# Side-chain changes in a minibinder for HpaR

The target was HpaR, the homoprotocatechuate degradation operon regulator from Actinomycetes.

Target sequence: MPVSTETAQNLIKELYLIGRAIRGALAHPDEGALLPGAIGVLSTLETKGSCRQGDLAVSICISPSALSRHVTDLVAAGYVSRTADPSDGRATLIEVTDAGRALLERIRVSRAEGLQSVLSDWSEEEAERACTAVRKLRNSLADNAHRSVAGERKPVSNESQGTDV

Starting binder: SSEELIAKFEEELQEKYSTKEILRILYNFFFGDFDPELYKIGKKIVKEFSKEYGLSEEETGLLLFKLYFKMALNNNQ

Co-folded model of the target and the binder:
């Protein structure tokens, strides 16, 4: 049986509402000293690994000037380091430091503890079922994007970014 | 209807912004505020459309969220 229009619309609505709820939780972060978005930049850089700042800007839908400000703040705080690119001495690589990885781990633990409190009336089984359902949805969305990119890639197109100008 | 409002939102945004710019603004608004200037633009759009169409900001946000997925999937070429 195919998914009904009503159920699909309800899924989109719930995704939006969940996103709003999570943003509300982040509005009271334990690490209130960092500028908005800086944690997201740090997390993305951890996942991507050492790279040029311009490549990171493409990855996360951010203007070069806004990214430059976040990177400067993160370097000053000791969470990101800059090094010369060995393949091109005029270029600079950025990467997450040990201190930056430690910060991200504390944030991940803090968010998990907060979620445990929110879910205090849930059983482990209920939480596992929710995780399974969300993973299945994530995988379905990722598979659709992959098929679309593979079959619709324009001459030298790039959509995986969604962030270029 | 929701579909009519989404089409009107898209038309009005396209008078000022390219498709890629709209996607960047909405992405920053919904999924993170990596770019504070784009995030501020997203907030302004929500307030202006809420006032123009007599909607709550939550209702306007949901319609823009649906617009983002419509545009992102159609623009995934």
């Amino acid at each position: 049986m195919p998914v009904s229009t009503e159920t699909a619309q309800n899924l989109i609505k719930e995704l939006y509402l969940i996103g709003r709820a999570i943003r509300g939780a982040l509005a009271h972060p334990d690490e209130g000293a960092l500028l908005p978005g800086a944690i997201g930049v740090l997390s993305t850089l951890e996942t991507k690994g050492s790279c040029r700042q311009g490549d990171l800007a493409v990855s996360i839908c951010i203007s070069p000037s806004a990214l430059s400000r976040h990177v400067t703040d993160l370097v000053a705080a000791g969470y990101v380091s800059r090094t010369a690119d060995p393949s091109d001495g005029r270029a600079t690589l950025i990467e997450v430091t040990d201190a930056g990885r430690a910060l991200l781990e504390r944030i991940r633990v803090s968010r998990a503890e907060g979620l445990q409190s929110v879910l205090s009336d849930w059983s482990e089984e209920e939480a596992e079922r929710a995780c399974t359902a969300v993973r299945k949805l994530r995988n379905s969305l990722a598979d659709n994007a992959h098929r679309s990119v593979a079959g619709e890639r324009k001459p030298v197109s790039n959509e995986s970014q969604g962030t270029d100008v | 209807s929701s579909e009519e409002l989404i089409a009107k939102f898209e038309e009005e945004l396209q008078e000022k912004y390219s498709t890629k710019e709209i996607l960047r603004i909405l992405y920053n608004f919904f999924f993170g505020d990596f770019d504070p200037e784009l995030y501020k633009i997203g907030k302004k759009i929500v307030k202006e459309f809420s006032k123009e169409y007599g909607l709550s900001e939550e209702e306007t946000g949901l319609l823009l969220f649906k617009l983002y997925f419509k545009m992102a999937l159609n623009n995934n070429q």

All structures and binding effects described here were computed, not measured.

## Trial 1: G61->D/F65->I

With G61->D/F65->I, the complex was predicted to be more loosely bound than with the template, the best design so far, which at this point was the starting binder. Binder F65 had rested against target I12, L15 and Y16, while binder G61 grazed Y16. The variant could not be placed reliably and was dropped. Isoleucine may have covered less of this hydrophobic patch, or aspartate may have brought a charge too close.

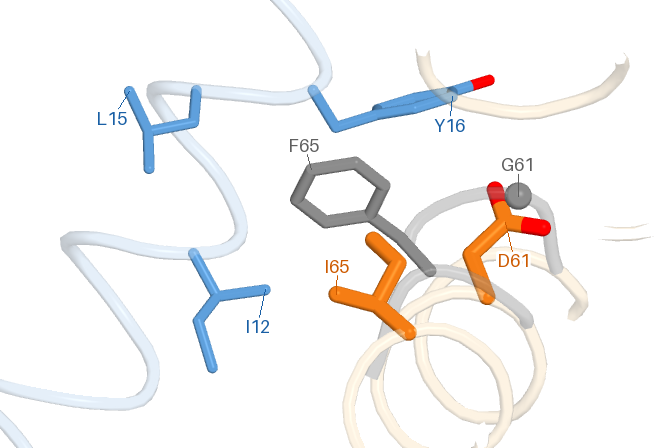
F65->I/G61->D near target I12, L15 and Y16, with old side chains gray, new ones orange and target residues blue. Only one of the repeated predictions is pictured each time, with dashes for its possible hydrogen bonds; the text counts only contacts that most of the models share.

## Trial 2: N28->E/F29->W/L62->S

The binder received N28->E/F29->W/L62->S, and predicted binding declined, so the template stayed. Binder N28 had hydrogen-bonded to the backbone of target C61, the binder's F29 backbone to target R23, and binder L62 had lain against target K13 and Y16. No dependable pose emerged. Glutamate lacks asparagine's hydrogen-bond donor, tryptophan adds bulk and serine gives up nonpolar surface, so any of them could have contributed.

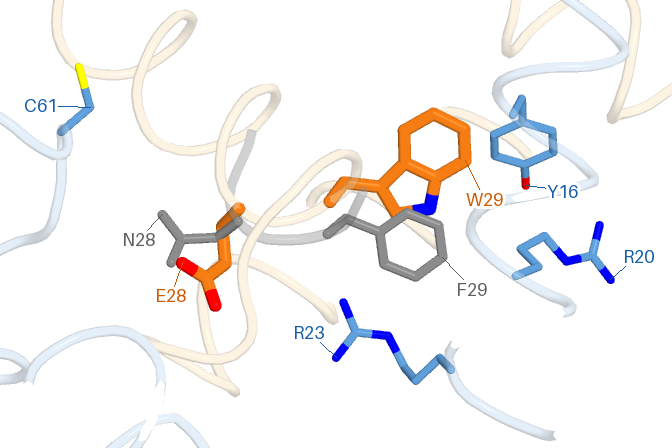
F29->W/N28->E with target Y16, R20, R23 and C61.

## Trial 3: F29->Y/F30->L/F65->Y

For F29->Y/F30->L/F65->Y, the predicted verdict was a loss, and none was kept. Binder F30 and F65 had both leaned on target Y16, with F29 holding R23 through its backbone. The new arrangement was too uncertain to read. A hydroxyl at binder position 65 may have been awkward beside target I12 and L15, but that change was not isolated.

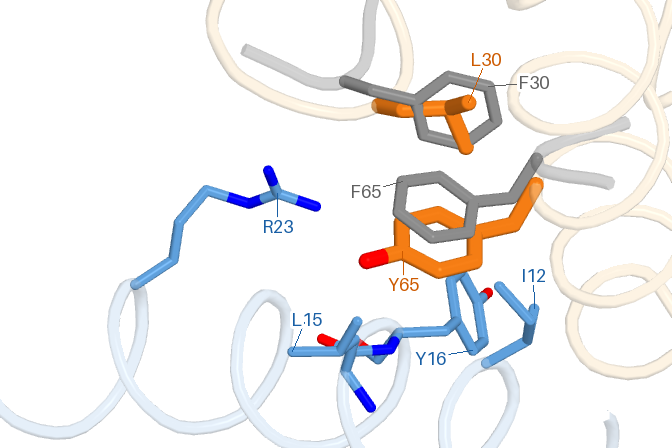
F65->Y/F30->L with target I12, L15, Y16 and R23.

## Trial 4: L62->D/Q77->D

With L62->D/Q77->D, the modelled complex seemed far more loosely bound and had no trustworthy pose. The binder's terminal Q77 had only brushed target R153, making L62 the likelier source of trouble. Although aspartate might have paired with target K13, it would have offered little of leucine's nonpolar surface to Y16. Both were discarded.

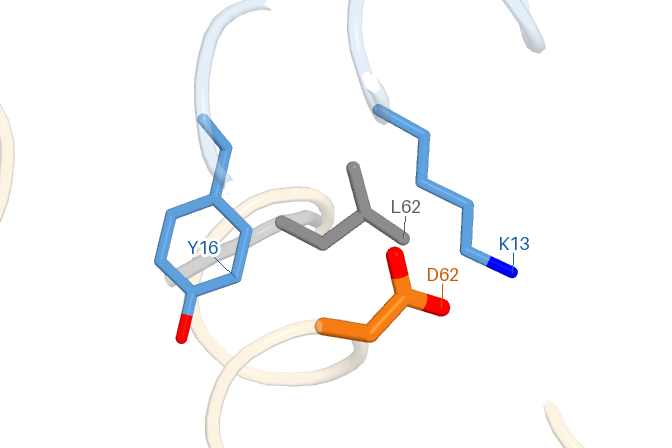
L62->D beside target K13 and Y16.

## Trial 5: Y27->H/D33->E

The changes Y27->H/D33->E improved predicted binding, and this design became the template. In binder helix 2, histidine kept tyrosine's contact with target C61. In the following loop, D33 had rested on target P36, whereas E33 formed a salt bridge with target R23. Glutamate's extra methylene plausibly supplied the reach, though histidine may have shared in the gain.

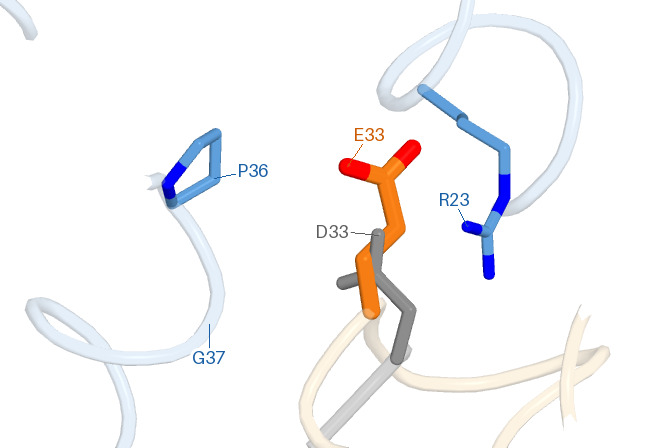
D33->E with target R23, P36 and G37.

## Trial 6: F30->H/F65->H

For F30->H/F65->H, the computed verdict was a large loss, and the pair was rejected. Binder F30 had contacted target Y16 and hydrogen-bonded to R23 through its backbone, while binder F65 covered target I12, L15 and Y16. The variant found no convincing placement. Histidine is aromatic but smaller and more polar, which probably suited this patch poorly.

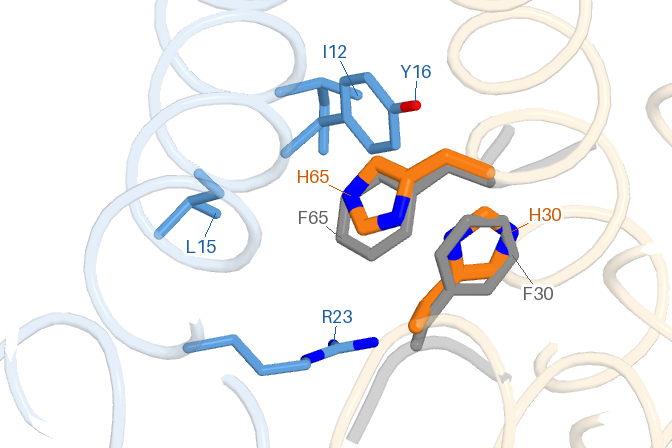
F65->H/F30->H with target I12, L15, Y16 and R23.

## Trial 7: F31->Y/L62->Y

With F31->Y/L62->Y, the complex was expected to be more loosely bound, leaving the template in place. Binder Y62 still met target K13 and Y16, and binder Y31 remained marginal, grazing target R23 and now N158. The pose shifted, bringing binder F34 onto target V41 but taking binder K66 off target I12. The larger ring at position 62 may have displaced helix 4.

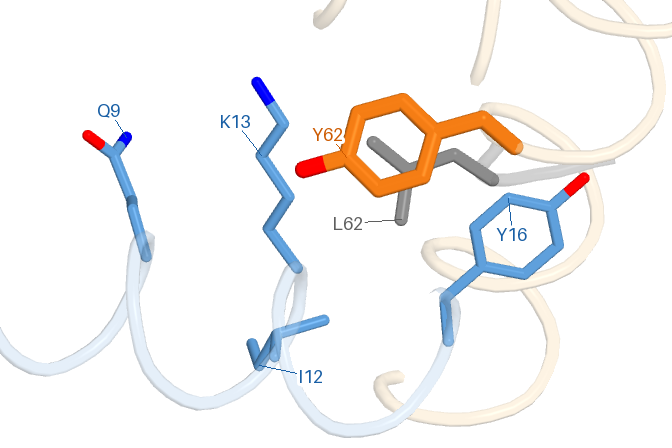
L62->Y with target Q9, I12, K13 and Y16.

## Trial 8: F34->L/L62->Y/F65->I

The binder received F34->L/L62->Y/F65->I, and predicted binding fell sharply, so none was retained. Binder F34 had sat against target G37, G40 and I62, with a backbone hydrogen bond to H70. The other two changes reshaped the helix 4 surface facing target Y16. With both regions altered and no reliable pose, the cause could not be assigned.

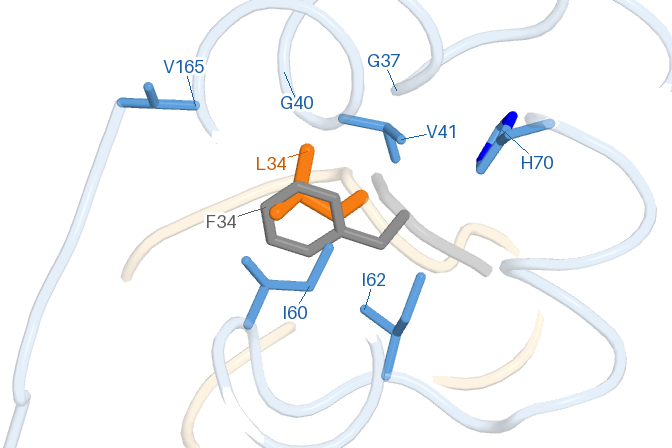
F34->L with target G37, G40, V41, I60, I62 and H70.

## Trial 9: D35->N/Y39->Q

For D35->N/Y39->Q, the predicted verdict was a large loss, and the template stood. Binder D35 had hydrogen-bonded to target S63 and touched A66, while Y39 in binder helix 3 lay against target R23. The variant's placement was unresolved. Neutral asparagine may have been a weaker acceptor for the serine, and glutamine offered the arginine no aromatic face.

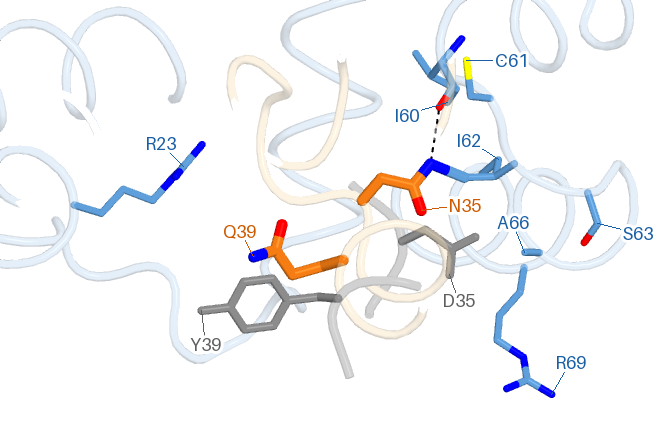
D35->N/Y39->Q with target R23, I62, S63 and A66.

## Trial 10: R24->P/F30->L/G61->A

With R24->P/F30->L/G61->A, the modelled complex seemed more loosely bound, and the changes were dropped. Binder P24 kept arginine's contact with target C61 but lost I62. Binder A61 met target Y16 more fully than glycine had, while L30 only skimmed it. As the pose moved, binder D35 gained a hydrogen bond to the target S63 backbone, and binder F29 lost its bond to target R23. Proline may also have strained helix 2.

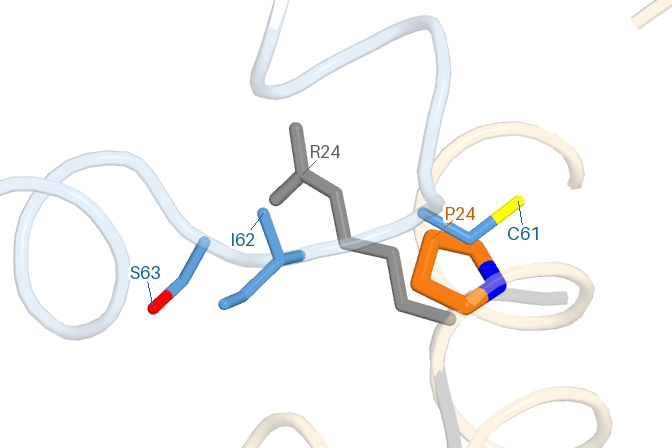
R24->P beside target C61, I62 and S63.

## Trial 11: K66->F

The single change K66->F improved predicted binding and was carried forward. Lysine in binder helix 4 had contacted target I12, and phenylalanine reached both I12 and Q9, probably extending the hydrophobic face formed by binder L62 and F65. Elsewhere, binder N28 regained its hydrogen bond to the target C61 backbone, binder F34 met target V41, and the binder's E58 backbone bonded to target Y16.

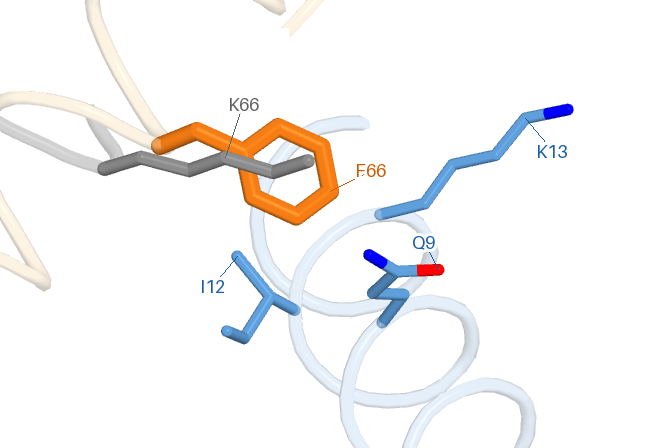
K66->F with target Q9, I12 and K13.

## Trial 12: F31->Y/E58->K

For F31->Y/E58->K, the computed verdict was a large loss, and neither was kept. Binder K58 only grazed target Y16 and L17, without the backbone hydrogen bond E58 had made to Y16, and binder Y31 stayed peripheral near target R23. The shifted pose added a bond from the binder's N76 backbone to target S148. Lysine may have been unwelcome near a target helix rich in basic residues, though the tyrosine could also have mattered.

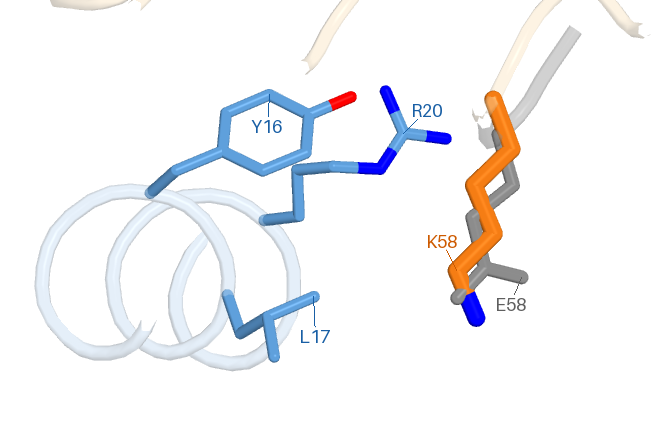
E58->K with target Y16, L17 and R20.

## Trial 13: H27->M/N76->Y

With H27->M/N76->Y, the complex was predicted to be about as tightly bound, so the template was unchanged. Binder M27 kept histidine's contact with target C61 but not V165. Binder Y76 settled against target S148, which asparagine had only brushed, and binder D35 gained a bond to the target S63 backbone. These positions may have been tolerant, or their effects may have cancelled.

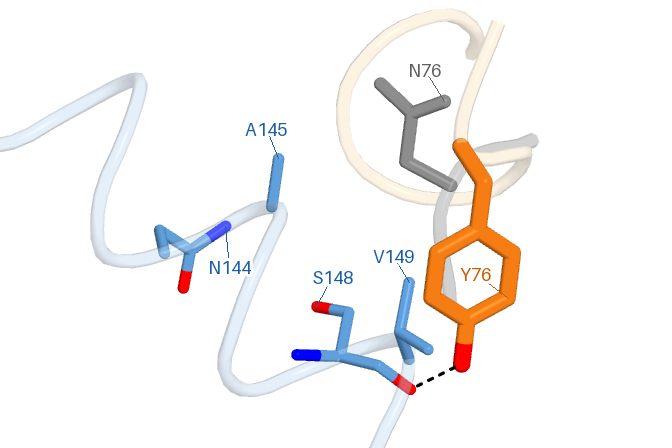
N76->Y with target N144, A145, S148 and V149.

## Trial 14: F29->Y/F30->V

The changes F29->Y/F30->V improved predicted binding, giving a new template. Binder F29 had bonded to target R23 through its backbone. Y29 instead lay against target R20 and hydrogen-bonded to it through both backbone and side chain, while binder V30 maintained contact with target Y16. The pose shifted, with binder D35 gaining a bond to the target S63 backbone and binder F34 leaving target V41. The hydroxyl and the smaller neighbor may have worked together. Y29 had also featured in trial 3, where its partners may have masked any benefit.

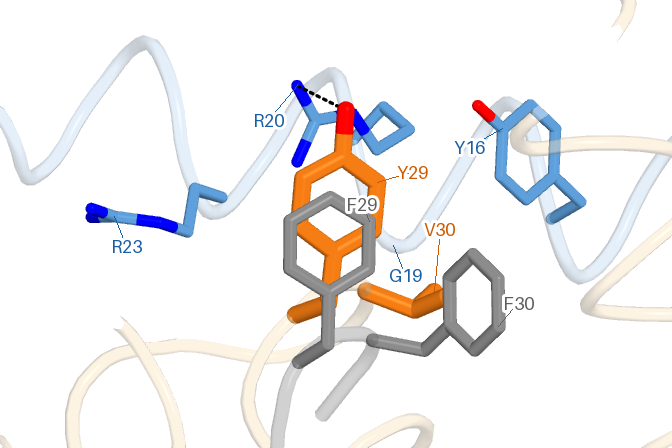
F30->V/F29->Y with target Y16, G19, R20 and R23.

## Trial 15: E58->S/L62->N/F66->A

For E58->S/L62->N/F66->A, the predicted verdict was a large loss, and all were discarded. Binder A66 lost phenylalanine's contact with target Q9 and scarcely reached I12. Binder N62 still touched target K13 and Y16, but with a polar group, and position 58 remained marginal. The pose moved, and binder Y29 lost a hydrogen bond to target R20. Stripping nonpolar surface from helix 4 probably loosened the wider interface.

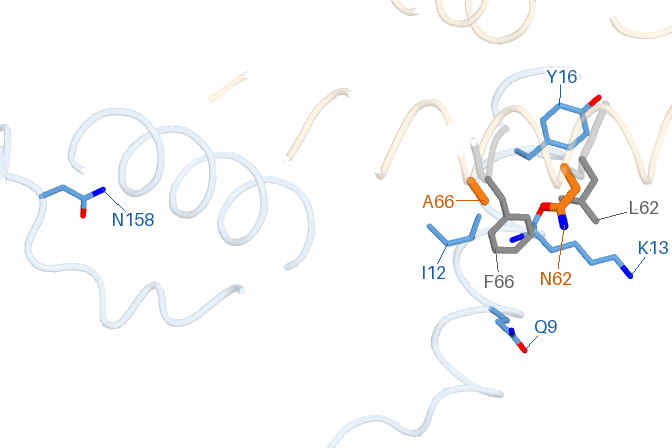
L62->N/F66->A with target Q9, I12, K13 and Y16.

## Trial 16: L62->D/F65->W

With L62->D/F65->W, the complex was expected to be far more loosely bound, and the template stayed. No credible pose replaced the contacts of binder L62 and F65 along target I12, K13, L15 and Y16. Aspartate had already accompanied a large loss in trial 4, so tryptophan's bulk need not have been responsible.

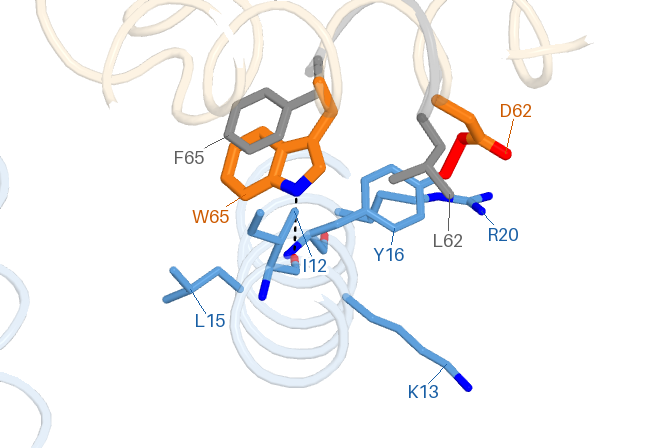
F65->W/L62->D with target I12, K13, L15 and Y16.

## Trial 17: F31->L

The single change F31->L caused a steep decline in predicted binding and was rejected. In this template, binder F31 lay against target G19, whereas leucine made no lasting target contact. The pose shifted, and binder Y29 lost a hydrogen bond to target R20. Glycine leaves the helix backbone exposed, and a flat ring probably reached that surface better than a branched side chain.

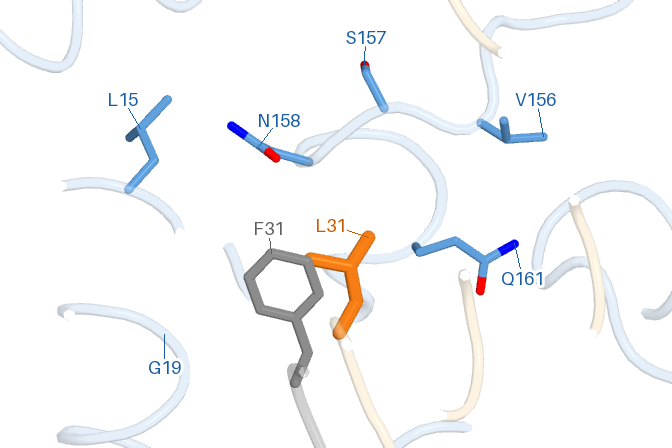
F31->L near target L15 and G19.

## Trial 18: K20->R/R24->M/F34->L

For K20->R/R24->M/F34->L, the computed verdict was a gain, and all were kept. Binder K20 had made no stable contact, while arginine there brushed target A57, V58 and I60. Binder M24 added target I62 to the existing C61 contact. In a shifted pose, binder L34 exchanged target G37 for G40, I60 and I62 and retained its backbone bond to H70. Flexible nonpolar side chains plausibly fitted the target's isoleucines better, though no change was isolated. The result suggested that F34->L need not have caused the loss in trial 8.

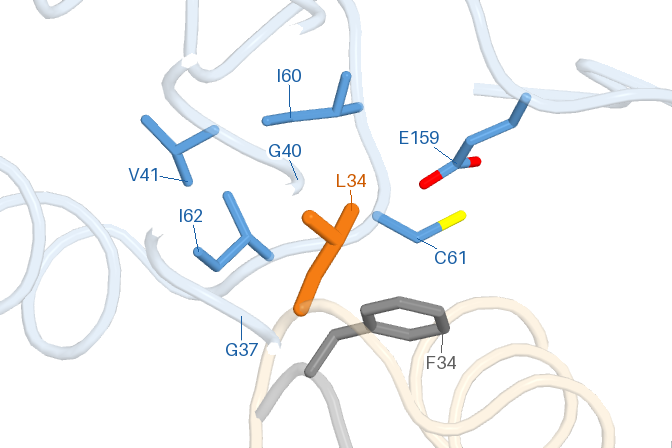
F34->L with target G37, G40, V41, I60, C61 and I62.

## The resulting design

The best design came from trial 18 and carried K20->R/R24->M/Y27->H/F29->Y/F30->V/D33->E/F34->L/K66->F. It was predicted to bind far better than the starting binder, with a confidently modelled interface.

Final binder: SSEELIAKFEEELQEKYSTREILMILHNYVFGELDPELYKIGKKIVKEFSKEYGLSEEETGLLLFFLYFKMALNNNQ

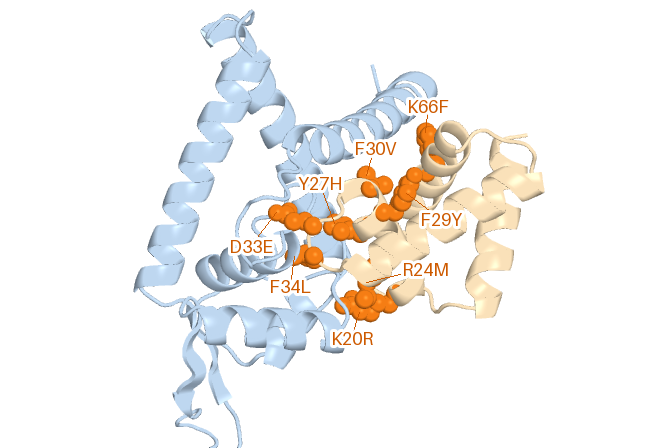
The whole final complex, with the target pale blue, the binder pale orange and side chains that differ from the start as orange spheres.

## What the predictions favored

Along the target helix from Q9 to Y16, the predictions favored a hydrophobic binder face of L62, F65, F66 and F69, with the benefit of F66 shown on its own. Every variant that replaced L62 or F65 fared worse, whether with polar, charged or differently shaped residues, although each carried other changes too.

Around target G19, R20 and R23, they favored tyrosine at binder position 29 paired with a compact valine at 30, phenylalanine at 31 and tyrosine at 39. Leucine at 31 was costly by itself, and tyrosine there appeared only in poorer designs.

At the target's I60 to S63 loop, they favored nonpolar binder M24 and L34, with N28 and D35 supplying hydrogen bonds. Binder E33 ended with a backbone bond to target G37 in place of its salt bridge, so its charge may not have been essential. Proline at binder position 24 and lysine at 58 both accompanied predicted losses, while positions 27 and 76 appeared more forgiving.